Researcher: The target is the bacterial sulfite reductase subunit beta, with this sequence: MSKIEPLLAKHELSSEGIVIRMTGCPNGCARSYLAEIGFVGTAYGRYNVHIGGDRQGLRLNKIWKENLDEASILNEVDELFHQFKLKRVGSESFGDFAFRTYFN

The starting nanobody, numbered sequentially along its chain, is: QVQLVESGGGSVQAGGSLRLSCAASGQTSSIDIYGWFRQAPGKEREGVAALITADGDPYYADSVKGRFTVSLDNAKNTVYLQMNSLKPEDTALYYCAAYAILRGGGGSSRVLDYWGQGTQVTVSA

Computed backbone of the complex, before any changes:
Amino acid sequence: MSKIEPLLAKHELSSEGIVIRMTGCPNGCARSYLAEIGFVGTAYGRYNVHIGGDRQGLRLNKIWKENLDEASILNEVDELFHQFKLKRVGSESFGDFAFRTYFN
Amino acid sequence: QVQLVESGGGSVQAGGSLRLSCAASGQTSSIDIYGWFRQAPGKEREGVAALITADGDPYYADSVKGRFTVSLDNAKNTVYLQMNSLKPEDTALYYCAAYAILRGGGGSSRVLDYWGQGTQVTVSA
């Protein structure tokens, strides 16, 4: 979580209110499945990355990449934020952008 | 297998109230999230409310926040949507949904979704 904040600032997204949740266990709480970006732990230092949930917690996210380490996660999130800024339509949230772009 | 049956829809004047029910049957203990969705004619289906079963934590669309309340009666396996201060724009077919998160040790998580047939809500000016 704390290493995601610099990426938000880098892309001028700190005030966007992107809902990001993390759980450290494979049986993690259901809240992470409602986030715009969810990280669900699979092993020590390893997470599945979920994207495409809505900001209001009403559309479940979908698995995007599996079993990534921290460095890989930061690279993927950096690219996702870049693509969001580049290809965002109107005022859509990050989760709606991701859902439209990667899961339609 | 889970089956969902909505009820409680009807016609009401603006400012009125309705309470929708969603009776769940089957393997309901596996359900992690209940949701309410609605679809007006000519529009895409949209989320209205959601509830995490483990702690009762609710989520609401901004358009209904403060007017609608989602709740769960575990003894009856029934999810409710209390709709107050109804507006004509709330007119829609309302659906109940249920989600089971399959937590495998092998990495991939899967989500099974179940849907009801819907119940009509009509709000006249």

Modeller: All structures here are predicted, and each binding outcome is computed from them rather than measured.

Researcher: What does G107H do in the binder's CDR3?

Modeller: Computed binding is essentially unchanged. Glycine only grazes the target's T42 and N48, while histidine makes a backbone hydrogen bond to N48 and rests against N67. The added contacts bring no clear benefit, so the starting design remains the incumbent.

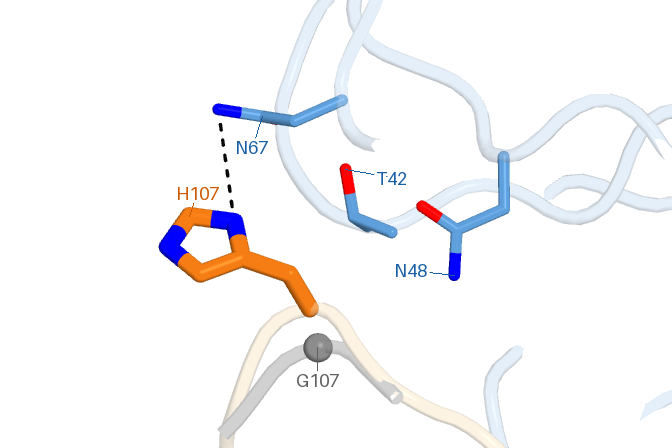
G107H near target T42, N48 and N67, with the old side chain gray, the new one orange and target residues blue. In every panel, a dashed line is a polar contact in that particular model; the text counts only contacts that most of the models share.

Researcher: And I52V in CDR2, with Y99A and R103I in CDR3?

Modeller: Predicted affinity is far lower, and the binder has no reliable placement. In the incumbent, I52 lies against the target's A30, R31 and L34, Y99 against L60, and R103 touches N27 and hydrogen-bonds to the G28 backbone. All three side chains shrink, so the blame cannot be assigned.

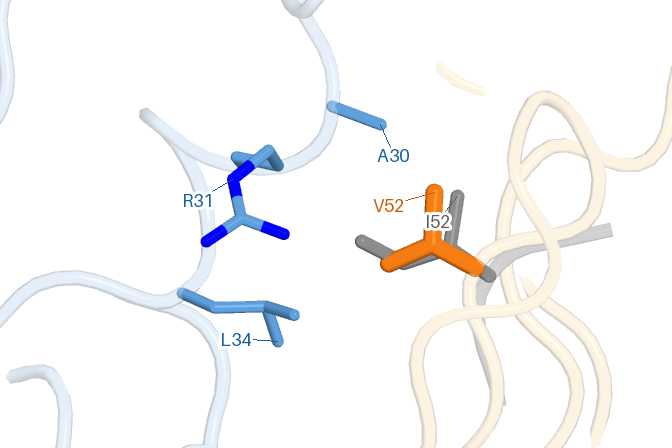
I52V beside target A30, R31 and L34.

Researcher: What about I52P, Y99N and S108G?

Modeller: Computed binding goes down sharply, again without a trustworthy structure. Binder S108 only brushes the target's N48 and E66, so the likelier causes are proline distorting CDR2 or the loss of the Y99 ring beside target L60.

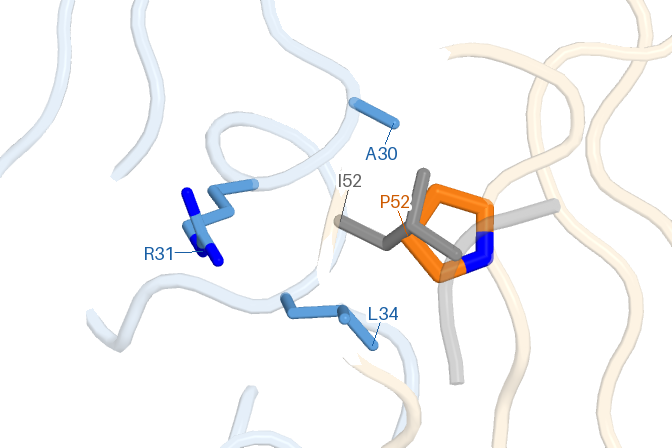
I52P with target A30, R31 and L34.

Researcher: How does I52E fare alone?

Modeller: Predicted affinity is much lower, with no dependable binding mode. Glutamate might seem a partner for the target's R31, but isoleucine also covers A30 and L34. A charge is probably costly against that nonpolar helical surface.

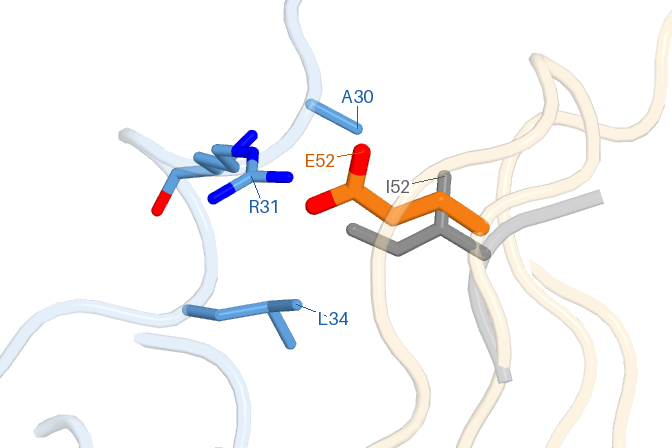
I52E next to target A30, R31 and L34.

Researcher: Suppose we combine I33V in CDR1 with I52Y and Y59R in CDR2.

Modeller: Computed binding goes down a long way. Y52 keeps isoleucine's partners, but V33 holds only the target's L34, losing A30 and L60. Y59 hydrogen-bonds to target R31 and touches L34 and G57, whereas arginine puts positive charge near R21 and R31. The binder shifts, and its D62 loses a backbone hydrogen bond to target Q56. Repulsion and thinner packing could both contribute.

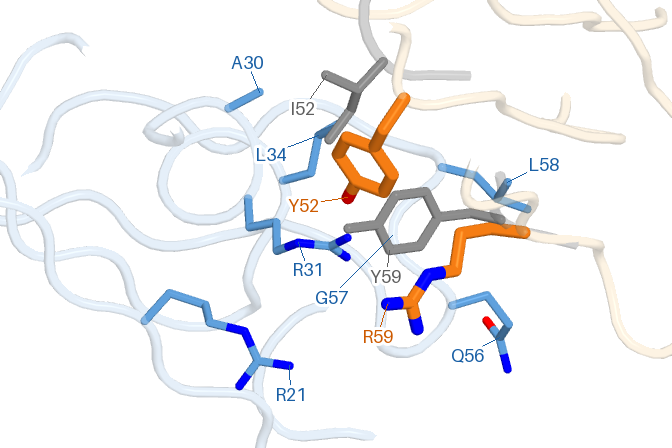
Y59R and I52Y among target R21, R31, L34 and G57.

Researcher: What happens with A50L in CDR2?

Modeller: Computed binding goes up. Alanine scarcely reaches the target's G57 and L58, while leucine sits against L58, probably filling spare room with a hydrophobic contact. This becomes the incumbent.

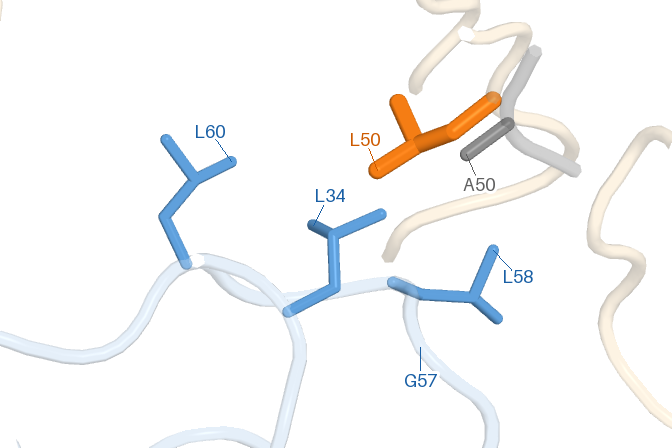
A50L facing target L34, G57, L58 and L60.

Researcher: On that background, what of D57E, Y99K and I101R?

Modeller: Predicted affinity is far lower, and no convincing complex emerges. Binder D57 hardly meets target R31 in this incumbent, but Y99 covers L60, and I101 covers A30 and Y33. Putting positive charges at both of those packing positions is a plausible cause.

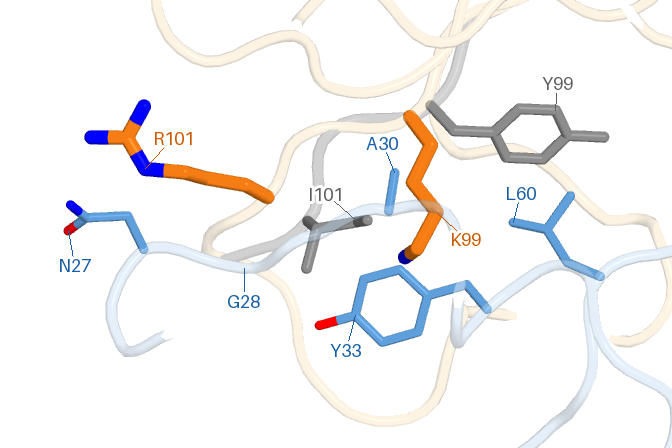
Y99K and I101R near target A30, Y33 and L60.

Researcher: And D32Y in CDR1 together with Y59D?

Modeller: Computed binding goes down steeply, leaving the binder's position uncertain. D32 only skims the target's A30, while Y59 lies against L34 and G57. The added bulk at 32 or a charge replacing the ring at 59 could be responsible.

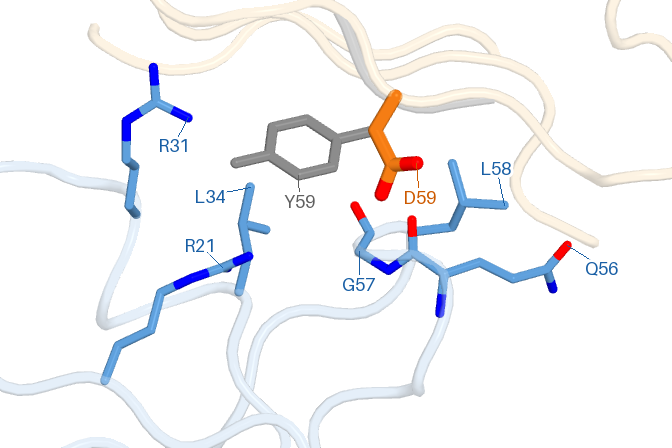
Y59D, laid onto the earlier design's pose, near target R31, L34 and G57.

Researcher: What does Y59N do when paired with S109E in CDR3?

Modeller: Predicted affinity is higher. Asparagine gives up tyrosine's contact with target L34 but stays against G57, hydrogen-bonding to its backbone and to R31. Serine at 109 bonds only to target Y33, while the longer glutamate also reaches N48 and H50. The richer polar network probably outweighs losses such as binder V111's contact with Y33. Neither substitution is isolated, and both enter the incumbent.

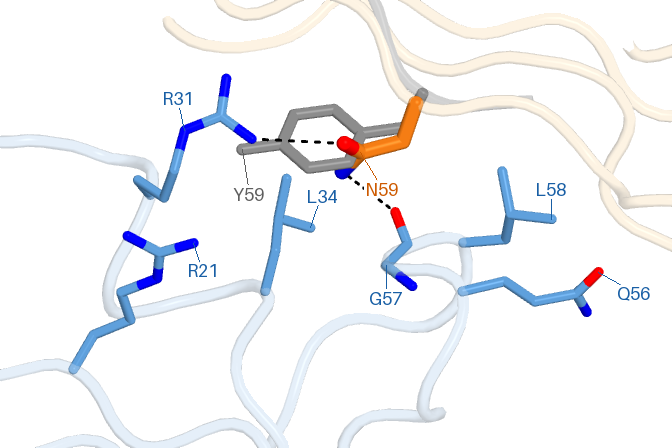
Y59N beside target R31, L34 and G57.

Researcher: How about I52V by itself?

Modeller: Computed binding stays about level, so the incumbent keeps isoleucine. Valine retains the target's R31 but loses A30 and L34, and binder L50 also slips off L34. That tolerance points toward Y99A or R103I in the earlier trial with I52V, although the background differs.

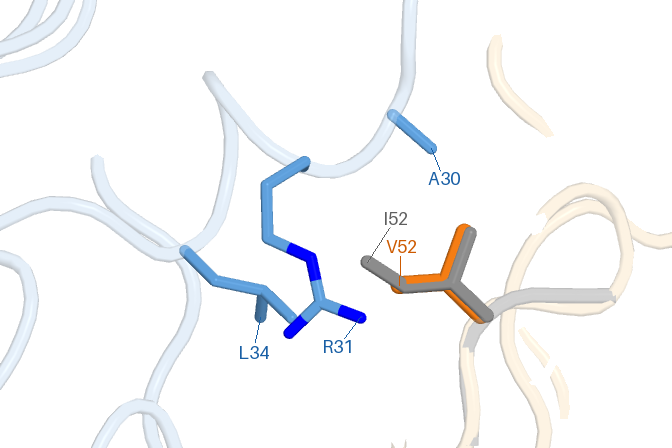
I52V with target A30, R31 and L34.

Researcher: What comes of L50Q, D57W and N59S, all in CDR2?

Modeller: Predicted affinity is lower. Q50 hydrogen-bonds to the backbone of the target's G57 and L58, but lacks leucine's contact with L34. W57 leans on target R31 in place of aspartate's salt bridge and backbone hydrogen bond, and S59 loses both of asparagine's hydrogen bonds. The new bonds apparently fail to repay those losses.

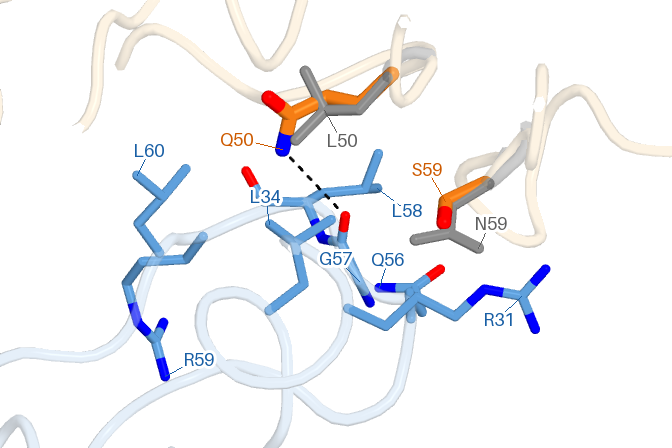
L50Q and N59S around target R31, L34, G57 and L58.

Researcher: And D32N, I101V and G107S?

Modeller: Computed binding goes down. Position 32 remains marginal, and S107 keeps the backbone bond to target N48 while adding contact with N67. V101 touches target Y33 but no longer A30, and binder N59 loses its bond to R31. Those two losses are the likeliest explanation.

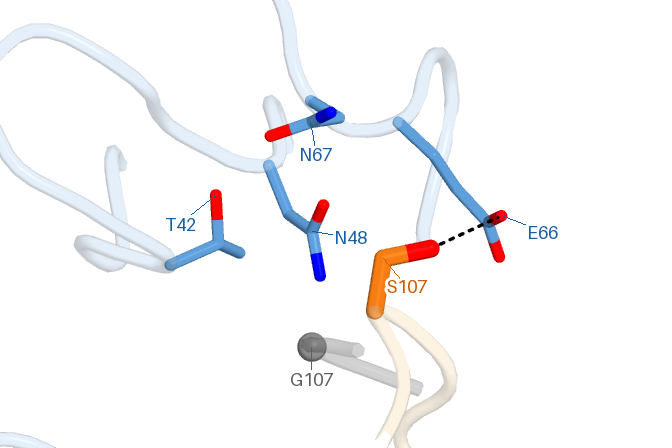
G107S near target T42, N48, E66 and N67.

Researcher: What follows from D32E, I101W and D113S in CDR3?

Modeller: Computed binding goes up, and all three join the incumbent. Tryptophan trades isoleucine's contact with target A30 for L60 while keeping Y33, though binder I33 lets go of L60. E32 only grazes the target, and position 113 has no lasting contact before or after. A broad ring spanning Y33 and L60 is the natural explanation, but this trial cannot prove it.

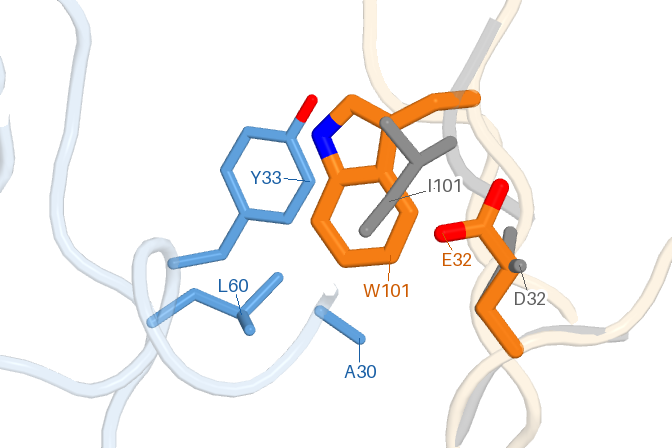
I101W and D32E beside target A30, Y33 and L60.

Researcher: What about D55A with D57E in CDR2?

Modeller: Predicted affinity is about the same, and the incumbent stays. Alanine removes D55's salt bridge to the target's R31, but position 57 moves from a backbone hydrogen bond to a salt bridge with that arginine. One acid seems to stand in for the other.

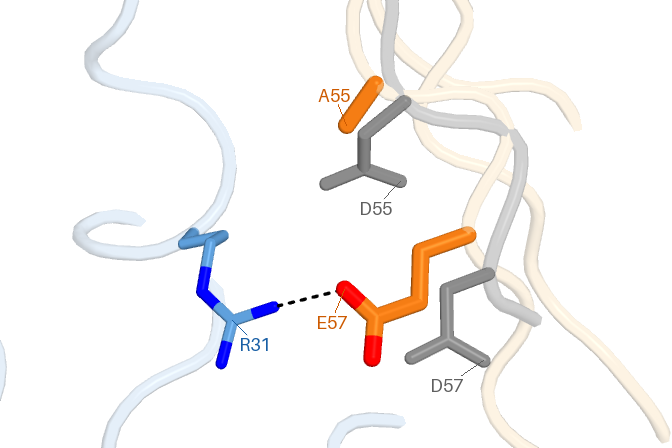
D57E and D55A around target R31.

Researcher: How do N59V, W101V and V111L fare?

Modeller: Predicted affinity is much lower. V59 touches the target's G57 and L58, but its side chain cannot hydrogen-bond to the G57 backbone. V101 keeps Y33 and loses L60, which L111 only brushes. Binder I33 regains L60, yet both it and L50 leave L34, so the damage is probably spread across the interface.

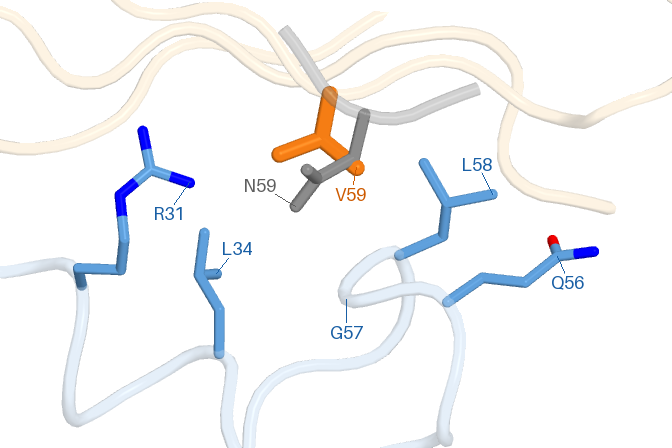
N59V among target R31, L34, G57 and L58.

Researcher: And D57G with Y99N?

Modeller: Computed binding goes down heavily. The binder's G57 loses the backbone bond to target R31, and N99 gives up tyrosine's hold on L60. The binder shifts, W101 leaves target Y33 and L60, and R103 loses a hydrogen bond to Y33. New contacts from binder E109 and R110 do not compensate. Y99 may help seat CDR3, though it is never changed alone.

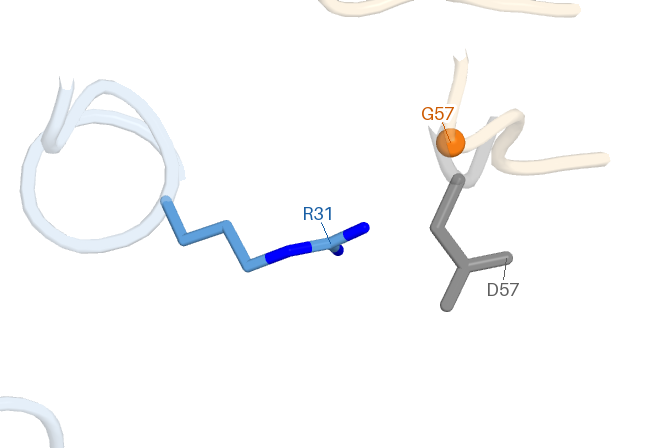
D57G beside target R31.

Researcher: What is the effect of I33V, L50W and W101V?

Modeller: Predicted affinity is far lower, with no credible docking. The incumbent's I33 covers target A30 and L34, L50 covers L34 and L58, and W101 covers Y33 and L60. The valines may leave gaps, while tryptophan may be too large at 50.

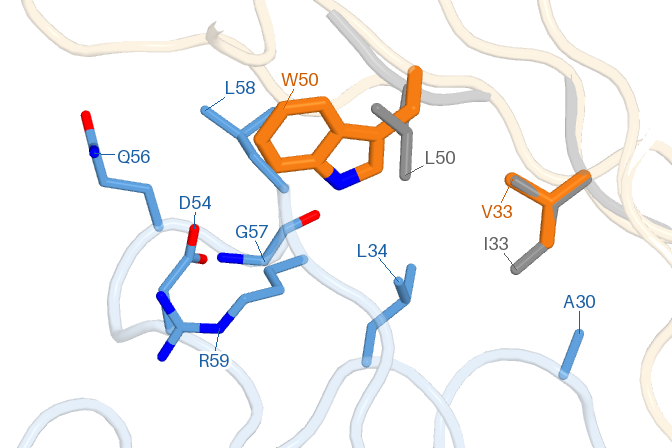
L50W and I33V, laid onto the earlier design's pose, near target A30, L34 and L58.

Researcher: And D57E on its own?

Modeller: Computed binding holds roughly steady, so aspartate stays. Glutamate loses the backbone bond to target R31 and makes only slight contact. With binder D55 still available to pair with that arginine, a second acid may matter little.

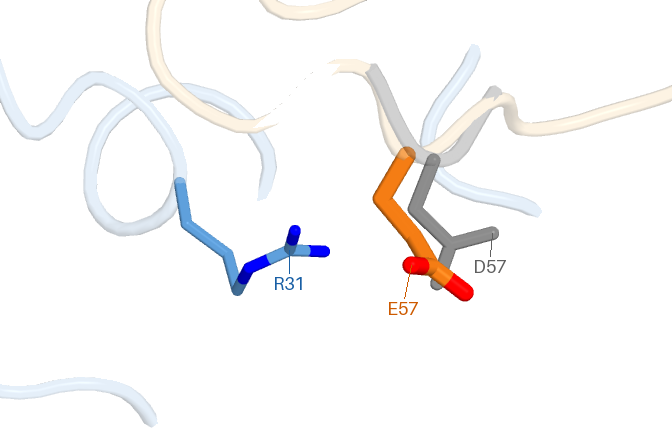
D57E next to target R31.

Researcher: Which design is best overall?

Modeller: It carries D32E, A50L, Y59N, I101W, S109E and D113S. Its predicted affinity is far higher than the starting design's, and its interface is modelled with confidence. The sequence is: QVQLVESGGGSVQAGGSLRLSCAASGQTSSIEIYGWFRQAPGKEREGVALLITADGDPNYADSVKGRFTVSLDNAKNTVYLQMNSLKPEDTALYYCAAYAWLRGGGGSERVLSYWGQGTQVTVSA

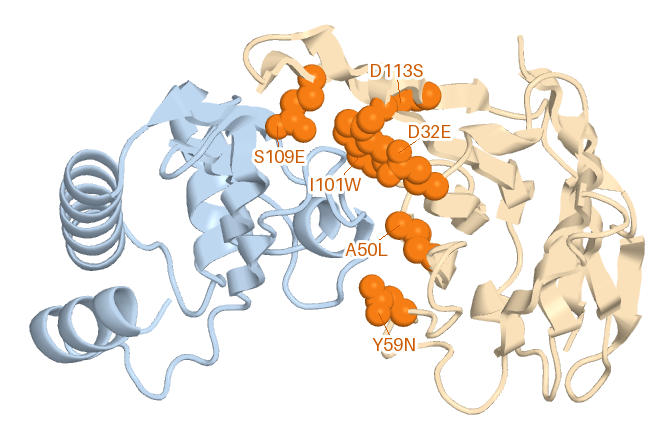
The final complex, with the target pale blue, the binder pale orange and side chains that differ from the start as orange spheres.

Researcher: What does this target want from a binder?

Modeller: The predictions favor hydrophobic cover over the target's A30, Y33, L34, L58 and L60. That means aliphatic side chains at binder positions 33, 50 and 52, and aromatic rings at 99 and 101. Leucine at 50 has the most direct support, since most other substitutions come in groups.

Around that patch, they favor an acid at binder 55 or 57 for target R31, asparagine at 59 for the G57 backbone, and glutamate at 109 for Y33, N48 and H50. Binder D62, R103 and G107 add hydrogen bonds to target Q56, Y33 and N48, respectively.

They argue against glutamate at 52 and, less directly, against positive charge at 59 near the target's arginines, replacing Y99, shrinking 33 or 101, and putting a bulky ring at 50.